The site on this BrnT family toxin from Deinococcus poses a mixed chemical problem. Aromatic and aliphatic side chains on its strands lie beside loops rich in acidic residues, so a binder has to cover a greasy surface while accommodating the charged and polar groups around it. The binder here is a nanobody, numbered sequentially along its chain rather than by an antibody convention. All structures and outcomes below come from computed predictions, not from measurements of affinity.

Target sequence: MEFNWDFANLEHIARHKVEPEEAEEAATDPDAVSQPAHRGPGGQARFAFIGATEAGRLLVVVLEPRGEKARVVTARPASTEERRRYELQE

Starting nanobody: QLQLVESGGGLVQPGGSLRLSCEASGFTFSRYSMGWYRQAPGKQRELVAFISSRGNTNYADSVKGRFTISRDNAKNTVYLQMNSLRPEDTAIYYCATGRGPLALVIGADIYWGKGTPVTVSS

Structure prediction before any mutation:
Amino acid sequence: MEFNWDFANLEHIARHKVEPEEAEEAATDPDAVSQPAHRGPGGQARFAFIGATEAGRLLVVVLEPRGEKARVVTARPASTEERRRYELQE
Amino acid sequence: QLQLVESGGGLVQPGGSLRLSCEASGFTFSRYSMGWYRQAPGKQRELVAFISSRGNTNYADSVKGRFTISRDNAKNTVYLQMNSLRPEDTAIYYCATGRGPLALVIGADIYWGKGTPVTVSS
């Protein structure tokens, strides 16, 4: 999986103290849980996932498909409720 | 060698139902996400639904409430129950698999079946 990174999305996730490597790990988690996402301002399809990093940190990652690459729109720590949804999936 | 074999397509009247099946082999089915795509004539292939290895489901807005994806890990099979079919659902339906849900959403690093045609017409 290839990701589209630039100054804008790197700066955005840094505000949530998320490294690009963490966002990529959480997004590619085979056990990631999808949740609803609003379309982007231009009508772009967006997808939201709750996923775990290799270190076990749970993140919510919002993505836009960009051809065969994924663009991270935002990434932040999962809330208590979002963590429960990830942990209780079976 | 990985294989995905779809079945259950055919001709159905509007308002009718079909159940698609996809039998998988050549990989540990229970560890993979499964999905259904469709491609109508003259259109790009679109994701219809996916189901993660742990059973988490997601649907395109155009099919929510009418289609249900499910899986049976004992039979290595994924299903798409299609109810309240419309002429706009006419397409070739493809089974697909990837390591996680992101692969299916992006359409990268996935494997495809040969497809099964569905025609919704009077």
């Amino acid at each position: 999986m290839e990701f589209n990174w630039d100054f804008a999305n790197l700066e955005h996730i840094a505000r949530h103290k998320v490294e690009p490597e963490e966002a990529e790990e959480a997004a590619t988690d085979p056990d990631a849980v999808s949740q609803p996402a609003h379309r982007g301002p231009g009508g772009q399809a967006r997808f939201a996932f709750i996923g775990a990093t290799e270190a076990g940190r749970l993140l919510v990652v919002v993505l836009e498909p960009r051809g065969e690459k994924a663009r991270v729109v935002t990434a932040r720590p999962a809330s208590t409720e979002e963590r429960r949804r990830y942990e209780l999936q079976e | 060698q990985l294989q995905l074999v779809e079945s259950g397509g055919g001709l159905v009247q509007p308002g009718g139902s079909l159940r698609l099946s996809c039998e998988a082999s050549g990989f540990t089915f229970s560890r993979y996400s499964m999905g259904w795509y469709r491609q109508a004539p003259g259109k790009q292939r679109e994701l219809v639904a996916f189901i993660s290895s742990r059973g988490n489901t997601n649907y395109a807005d155009s099919v929510k409430g009418r289609f249900t994806i499910s899986r049976d890990n004992a039979k290595n099979t994924v299903y798409l129950q299609m109810n309240s079919l419309r002429p706009e659902d006419t397409a070739i339906y493809y089974c697909a698999t990837g390591r996680g849900p992101l692969a299916l959403v992006i359409g990268a690093d996935i494997y495809w079946g040969k497809g099964t045609p569905v025609t919704v017409s009077s």

In the starting model, the nanobody's CDR3 lays P101, L102, V105 and I106 over a patch that includes target M1, F3, F47, F49 and P65. CDR2 meets the target loop running from D31 to S34. This design is the first lead, and each mutant is made from the current lead and compared with it.

P101W replaces a CDR3 proline that rests against target P30 and F49. The mutant is predicted to bind far more weakly and is set aside. It has no reliable pose, so no new contacts can be described. A likely explanation is that the indole is too large for the space the compact proline fills, and the loop may also miss proline's restraint on its backbone.

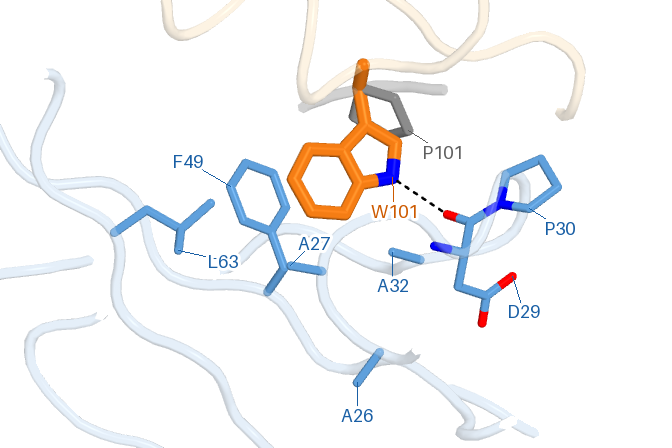
P101W, with the old side chain in gray, the new one in orange and target residues, including P30, F49 and L63, in blue. Dashes in these pictures mark polar contacts in a single prediction; the text counts only contacts that most of the models share.

N58Y changes a CDR2 asparagine that only grazes target S34. This mutant ranks higher and becomes the current lead. The tyrosine packs against target F47, which the asparagine did not contact. Its ring probably has the length and flat surface needed to extend the binder's coverage of the aromatic patch from the CDR2 side.

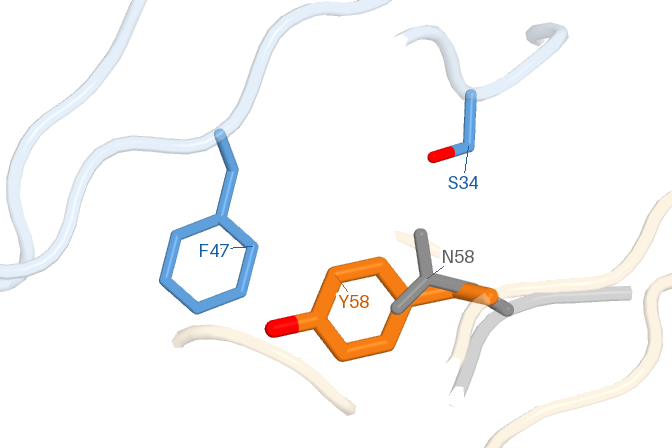
N58Y, shown with target S34 and F47.

I106L swaps one isomer for another in CDR3, where the isoleucine touches target M1, P65, E68, K69 and A70. The predicted effect is negative, and isoleucine stays. Leucine keeps most of these partners but loses E68. Nearby, binder V105 leaves target F49, while binder L102 trades target T28 for F49. Moving the side-chain branch appears to be enough to reseat the loop less favorably.

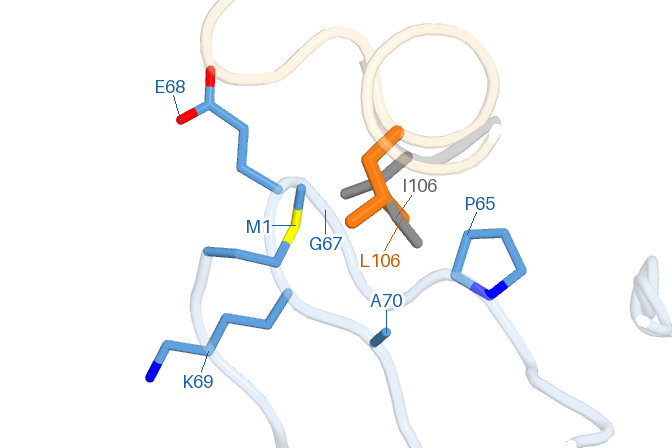
I106L among target M1, P65, E68, K69 and A70.

I106W puts an aromatic residue in place of the same isoleucine, between target M1 and the stretch from P65 to A70. It ranks far lower than the current lead and is dropped. The model cannot place this nanobody with confidence. Taken with the leucine result, this suggests a space that is selective about shape and has little room for an indole.

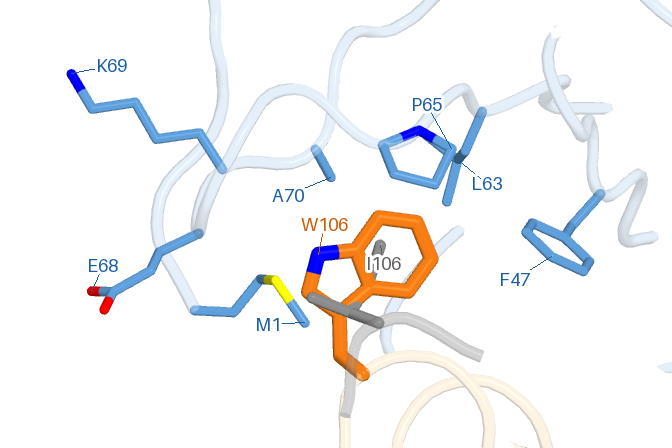
I106W, with target residues including M1, F47, L63 and P65.

S53R alters a CDR2 serine that hydrogen-bonds to target D31 in the starting model but only brushes P30 and D31 in the current lead. The mutant is predicted to bind more tightly, so S53R/N58Y goes forward. Arginine lies against target P30 and forms a salt bridge with D31, and the backbone of binder T57 gains a hydrogen bond to target S34. The benefit plausibly comes from a side chain that offers both a hydrocarbon stem for the proline and a positive tip for the carboxylate.

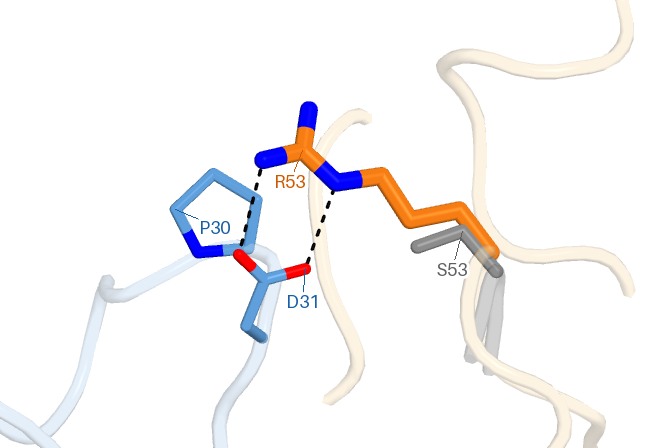
S53R beside target P30 and D31.

D109W replaces a CDR3 aspartate that hydrogen-bonds to the backbone of target M1. The substitution is predicted to diminish binding and is not kept. Tryptophan leans on M1 without making that bond, while binder L102 loses target T28 and binder I106 loses target K69. The cost could lie in the missing bond or in the large ring disturbing the rest of the loop.

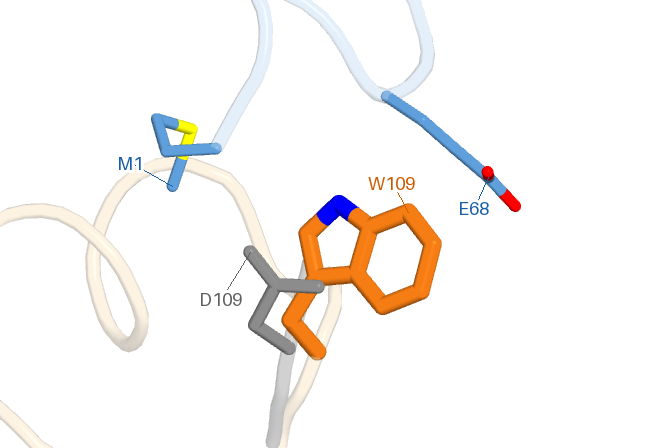
D109W, shown with target M1 and E68.

V105I adds a methyl group to the CDR3 valine that sits on target F47 and F49. This mutant is predicted to bind much worse, leaving the current lead in place. Isoleucine still touches both rings, but binder L102 parts from target T28 and binder A108 from target E68. The extra volume may prop the loop away from the surface, although these modest changes do not fully explain so large a penalty.

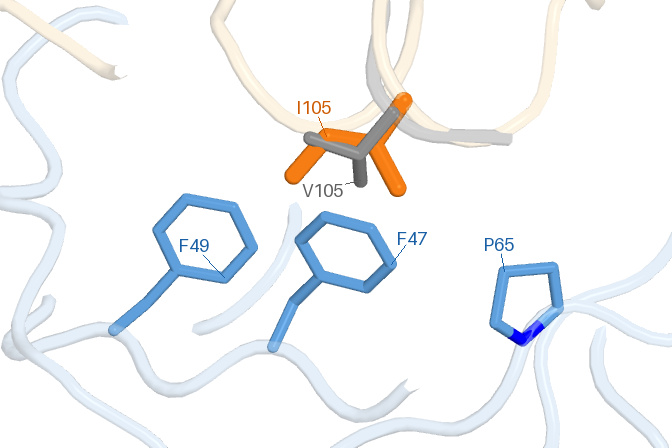
V105I next to target F47, F49 and P65.

D109I exchanges the aspartate bonded to the target M1 backbone for a branched hydrocarbon. It ranks far lower, and aspartate is retained. Isoleucine finds no lasting partner on the target. Binder I106 loses target E68 and K69, and binder L102 shifts from target T28 to F49. As with tryptophan, a bulky nonpolar residue here seems to unsettle the packing of other CDR3 residues.

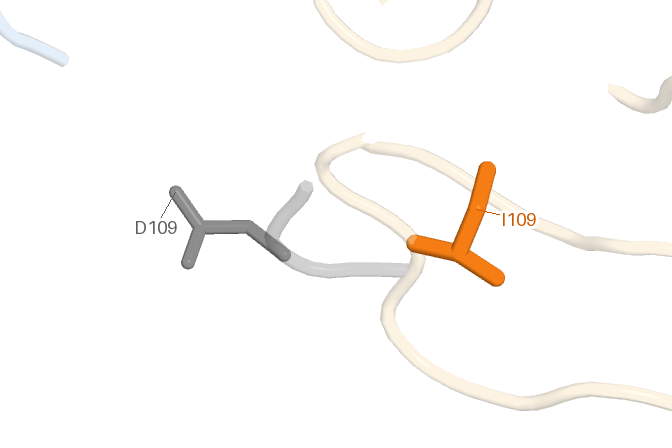
D109I, with the old binder laid onto the new pose and no target residue near enough to draw.

F50V shrinks a CDR2 phenylalanine that makes only glancing contact with target S34 and F49 in the current lead. The predicted effect is strongly negative, so phenylalanine stays. No dependable pose emerges, and the old residue's light contacts do not account for that. The ring may support the nanobody's own binding surface, perhaps by bracing CDR3.

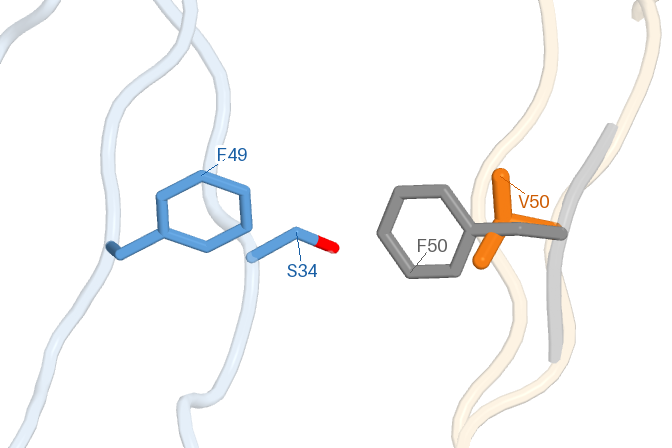
F50V laid onto the earlier design's pose, with target S34 and F49.

Y58I replaces the CDR2 tyrosine that rests on target F47. The mutant is predicted to bind far more weakly and is discarded. Isoleucine touches target S34 instead. Binder T57 loses its hydrogen bond to that serine, and binder L102 and V105 lose target T28 and F49, respectively. A new salt bridge from binder D61 to target R39 does not compensate. Since neither asparagine nor isoleucine engages F47, aromatic reach probably matters more here than hydrophobicity alone.

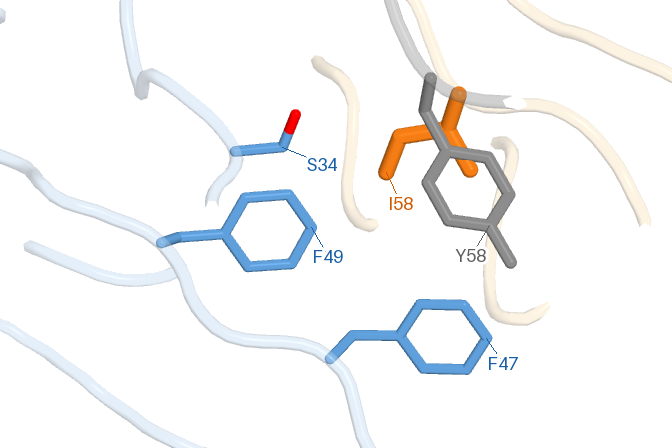
Y58I, shown with target S34, F47 and F49.

A108D changes a CDR3 alanine that lies against target E68. It ranks far below the current lead, which keeps its alanine. The new carboxylate sits close to that of E68, making repulsion between like charges the most likely cause.

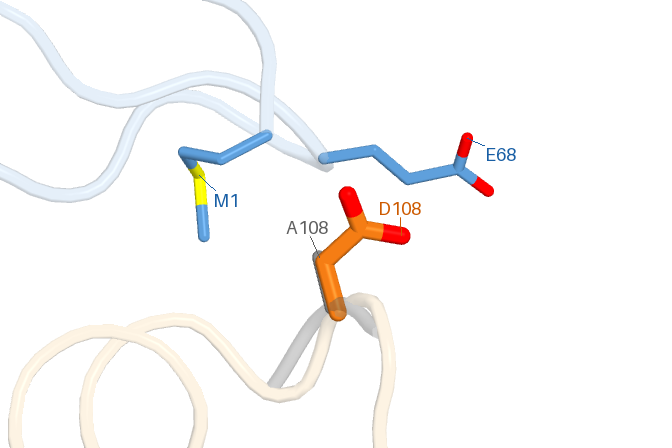
A108D near target M1 and E68.

G100N gives a side chain to a CDR3 glycine that scarcely reaches target P30. The substitution is predicted to boost binding, and S53R/N58Y/G100N becomes the current lead. Asparagine packs against target T28 and hydrogen-bonds to its backbone, while binder L102 moves from T28 to target F49. That same shift appears in mutants that rank lower, so the asparagine's own contacts are the more plausible source of the gain.

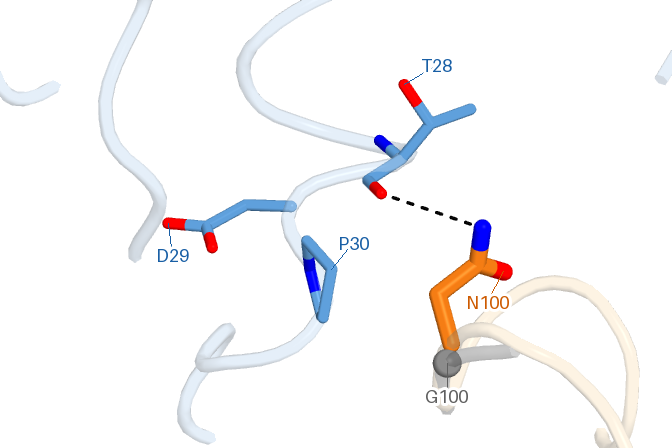
G100N alongside target T28, D29 and P30.

R54Y replaces a CDR2 arginine that touches target D31 and Q89. This mutant is predicted to bind worse and is not carried forward. Tyrosine keeps both partners and adds target E90, but binder R53 loses its packing against target P30. Even without a salt bridge, arginine's positive charge probably suits this acidic corner better than a neutral ring does.

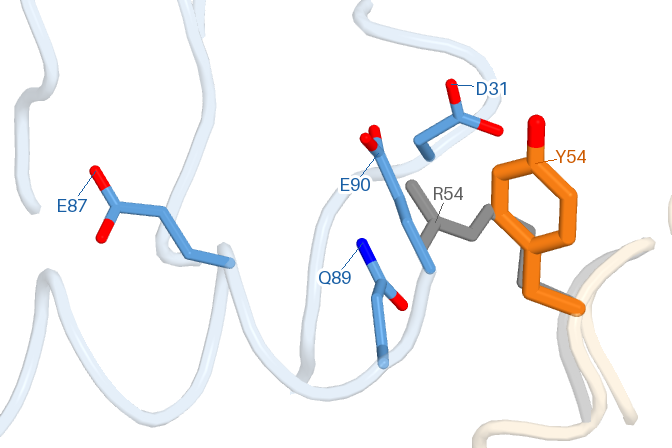
R54Y among target D31, E87, Q89 and E90.

S33T adds a methyl group to a CDR1 serine in marginal contact with target P30. Predicted binding is essentially unchanged, and the current lead stands. Threonine is just as peripheral, and although binder L102 loses its contact with target F49, the ranking does not reflect it. This position seems to tolerate a conservative change.

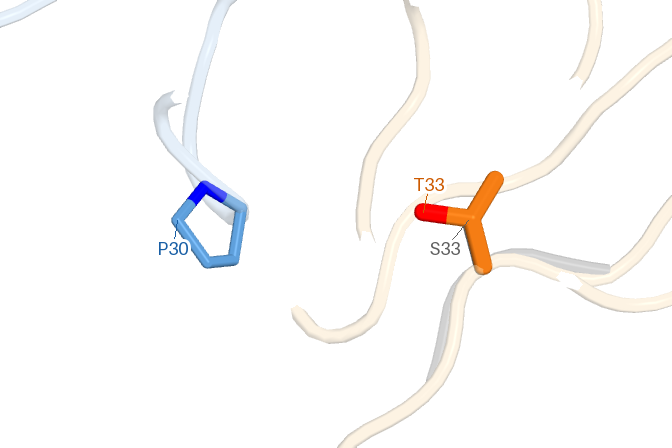
S33T, shown with target P30.

D109G removes the side chain of the CDR3 aspartate that bonds to the target M1 backbone. The mutant ranks about level with the current lead and is not adopted. Glycine makes no stable contact with the target, so the hydrogen bond appears dispensable, at least in this lead. The penalties for tryptophan and isoleucine therefore more likely reflect the bulk they introduce than the bond they remove.

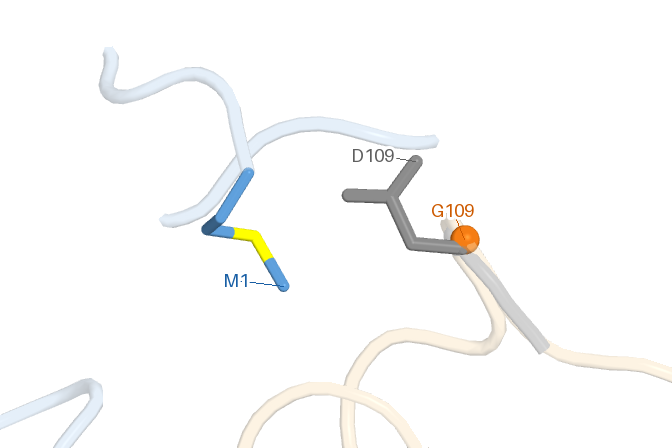
D109G beside target M1.

V105E puts an acidic residue in place of the valine on target F47 and F49. The predicted effect is large and negative, and valine remains. The complex no longer settles into a trustworthy pose. Burying a carboxylate against phenyl rings would strip away its water without supplying a countercharge. Glutamate is also longer than valine, at a position where isoleucine already seems too big.

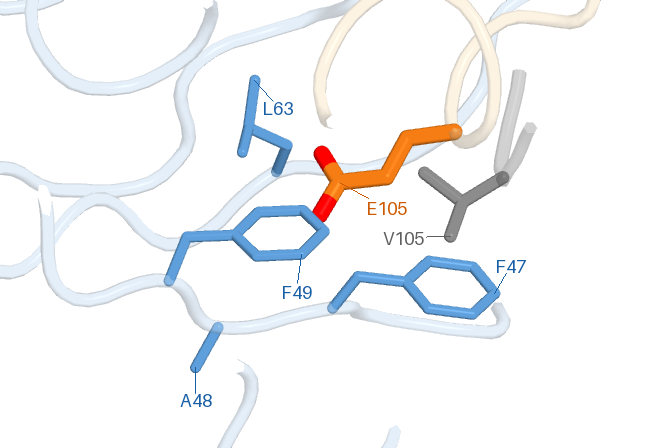
V105E laid onto the earlier design's pose, with target F47, A48, F49 and L63.

P101Y substitutes tyrosine for the CDR3 proline that contacts target P30 and F49. It is predicted to bind much worse, so proline is kept. Tyrosine still touches F49 but leaves P30, packing against target S34 and hydrogen-bonding to it. Meanwhile binder F50 and L102 lose target F49, and binder T57 loses its bond to target S34. As with tryptophan, a large ring probably does not fit, and its new contacts seem to come at the expense of its neighbors.

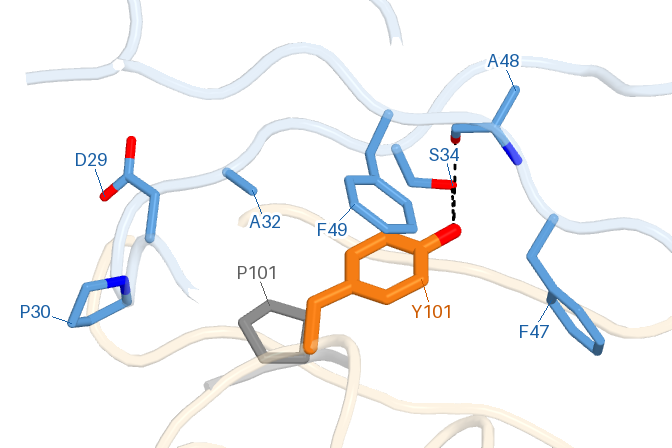
P101Y, with target residues including P30, S34, F47 and F49.

R53T shortens the CDR2 arginine that lies on target P30 and pairs with D31. The mutant ranks lower, and arginine stays. Threonine hydrogen-bonds to D31 and binder F50 gains contact with target S34, but the salt bridge, the P30 packing and the bond from binder T57 to target S34 are gone. Like serine, threonine apparently cannot match the combination of reach and charge that arginine provides.

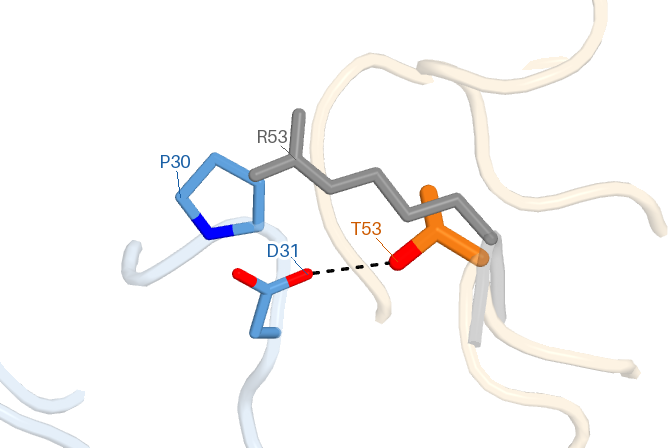
R53T next to target P30 and D31.

R99K exchanges one basic residue for another in CDR3, where the arginine only skims target P30. The predicted effect is roughly neutral, and the current lead is retained. Lysine makes equally slight contact, and binder L102 loses target F49 without evident cost. Neither side chain seems to contribute much directly, although this swap does not test whether the charge matters.

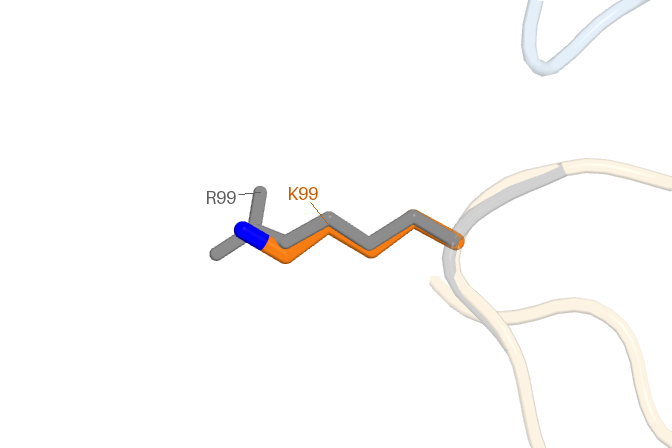
R99K, with no target residue close enough to be drawn.

The best design overall is S53R/N58Y/G100N. It is predicted to bind far better than the starting nanobody, and its interface is modelled with confidence.

Final nanobody: QLQLVESGGGLVQPGGSLRLSCEASGFTFSRYSMGWYRQAPGKQRELVAFISRRGNTYYADSVKGRFTISRDNAKNTVYLQMNSLRPEDTAIYYCATGRNPLALVIGADIYWGKGTPVTVSS

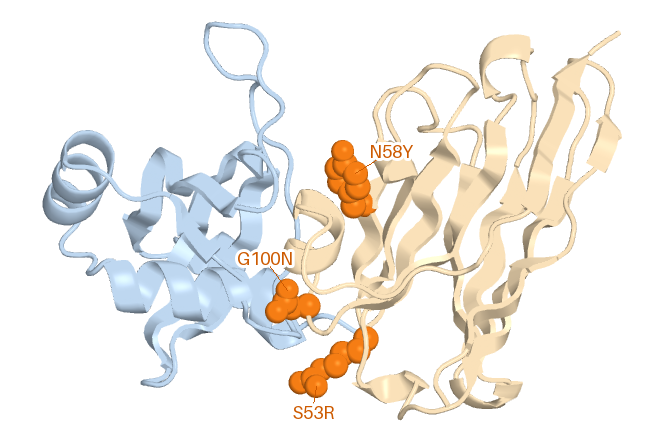
The whole final complex, with the target in pale blue, the binder in pale orange and the side chains changed by S53R/N58Y/G100N as orange spheres.

Against this target, the predictions favor a closely fitted hydrophobic CDR3. Binder P101 sits on target P30 and F49, binder V105 on target F47 and F49, and binder I106 between target M1 and the P65 to A70 stretch. Each is preferred over every replacement tried, including close relatives of the valine and isoleucine. Binder L102 packs broadly against target M1, F3, A27, F49, L63 and A70 in the final model, though no substitution tests it. In CDR2, aromatic residues are favored at positions 50 and 58, where they meet target F49 and F47, respectively.

Around that core, the predictions favor side chains matched to the polar, acidic rim. On the binder, that means arginine at 53 to pair with target D31, arginine at 54 near target D31 and Q89, and asparagine at 100 to bond with the backbone of target T28. Binder positions 33 and 99 accept conservative changes, and 109 accepts either aspartate or glycine. The changes predicted to weaken binding, and so best avoided, are added bulk at 101, 105 or 106, altered branching at 106, loss of the rings at 50 or 58, loss of the arginines at 53 or 54, large nonpolar residues at 109, and negative charge facing either the target's phenylalanines or its E68.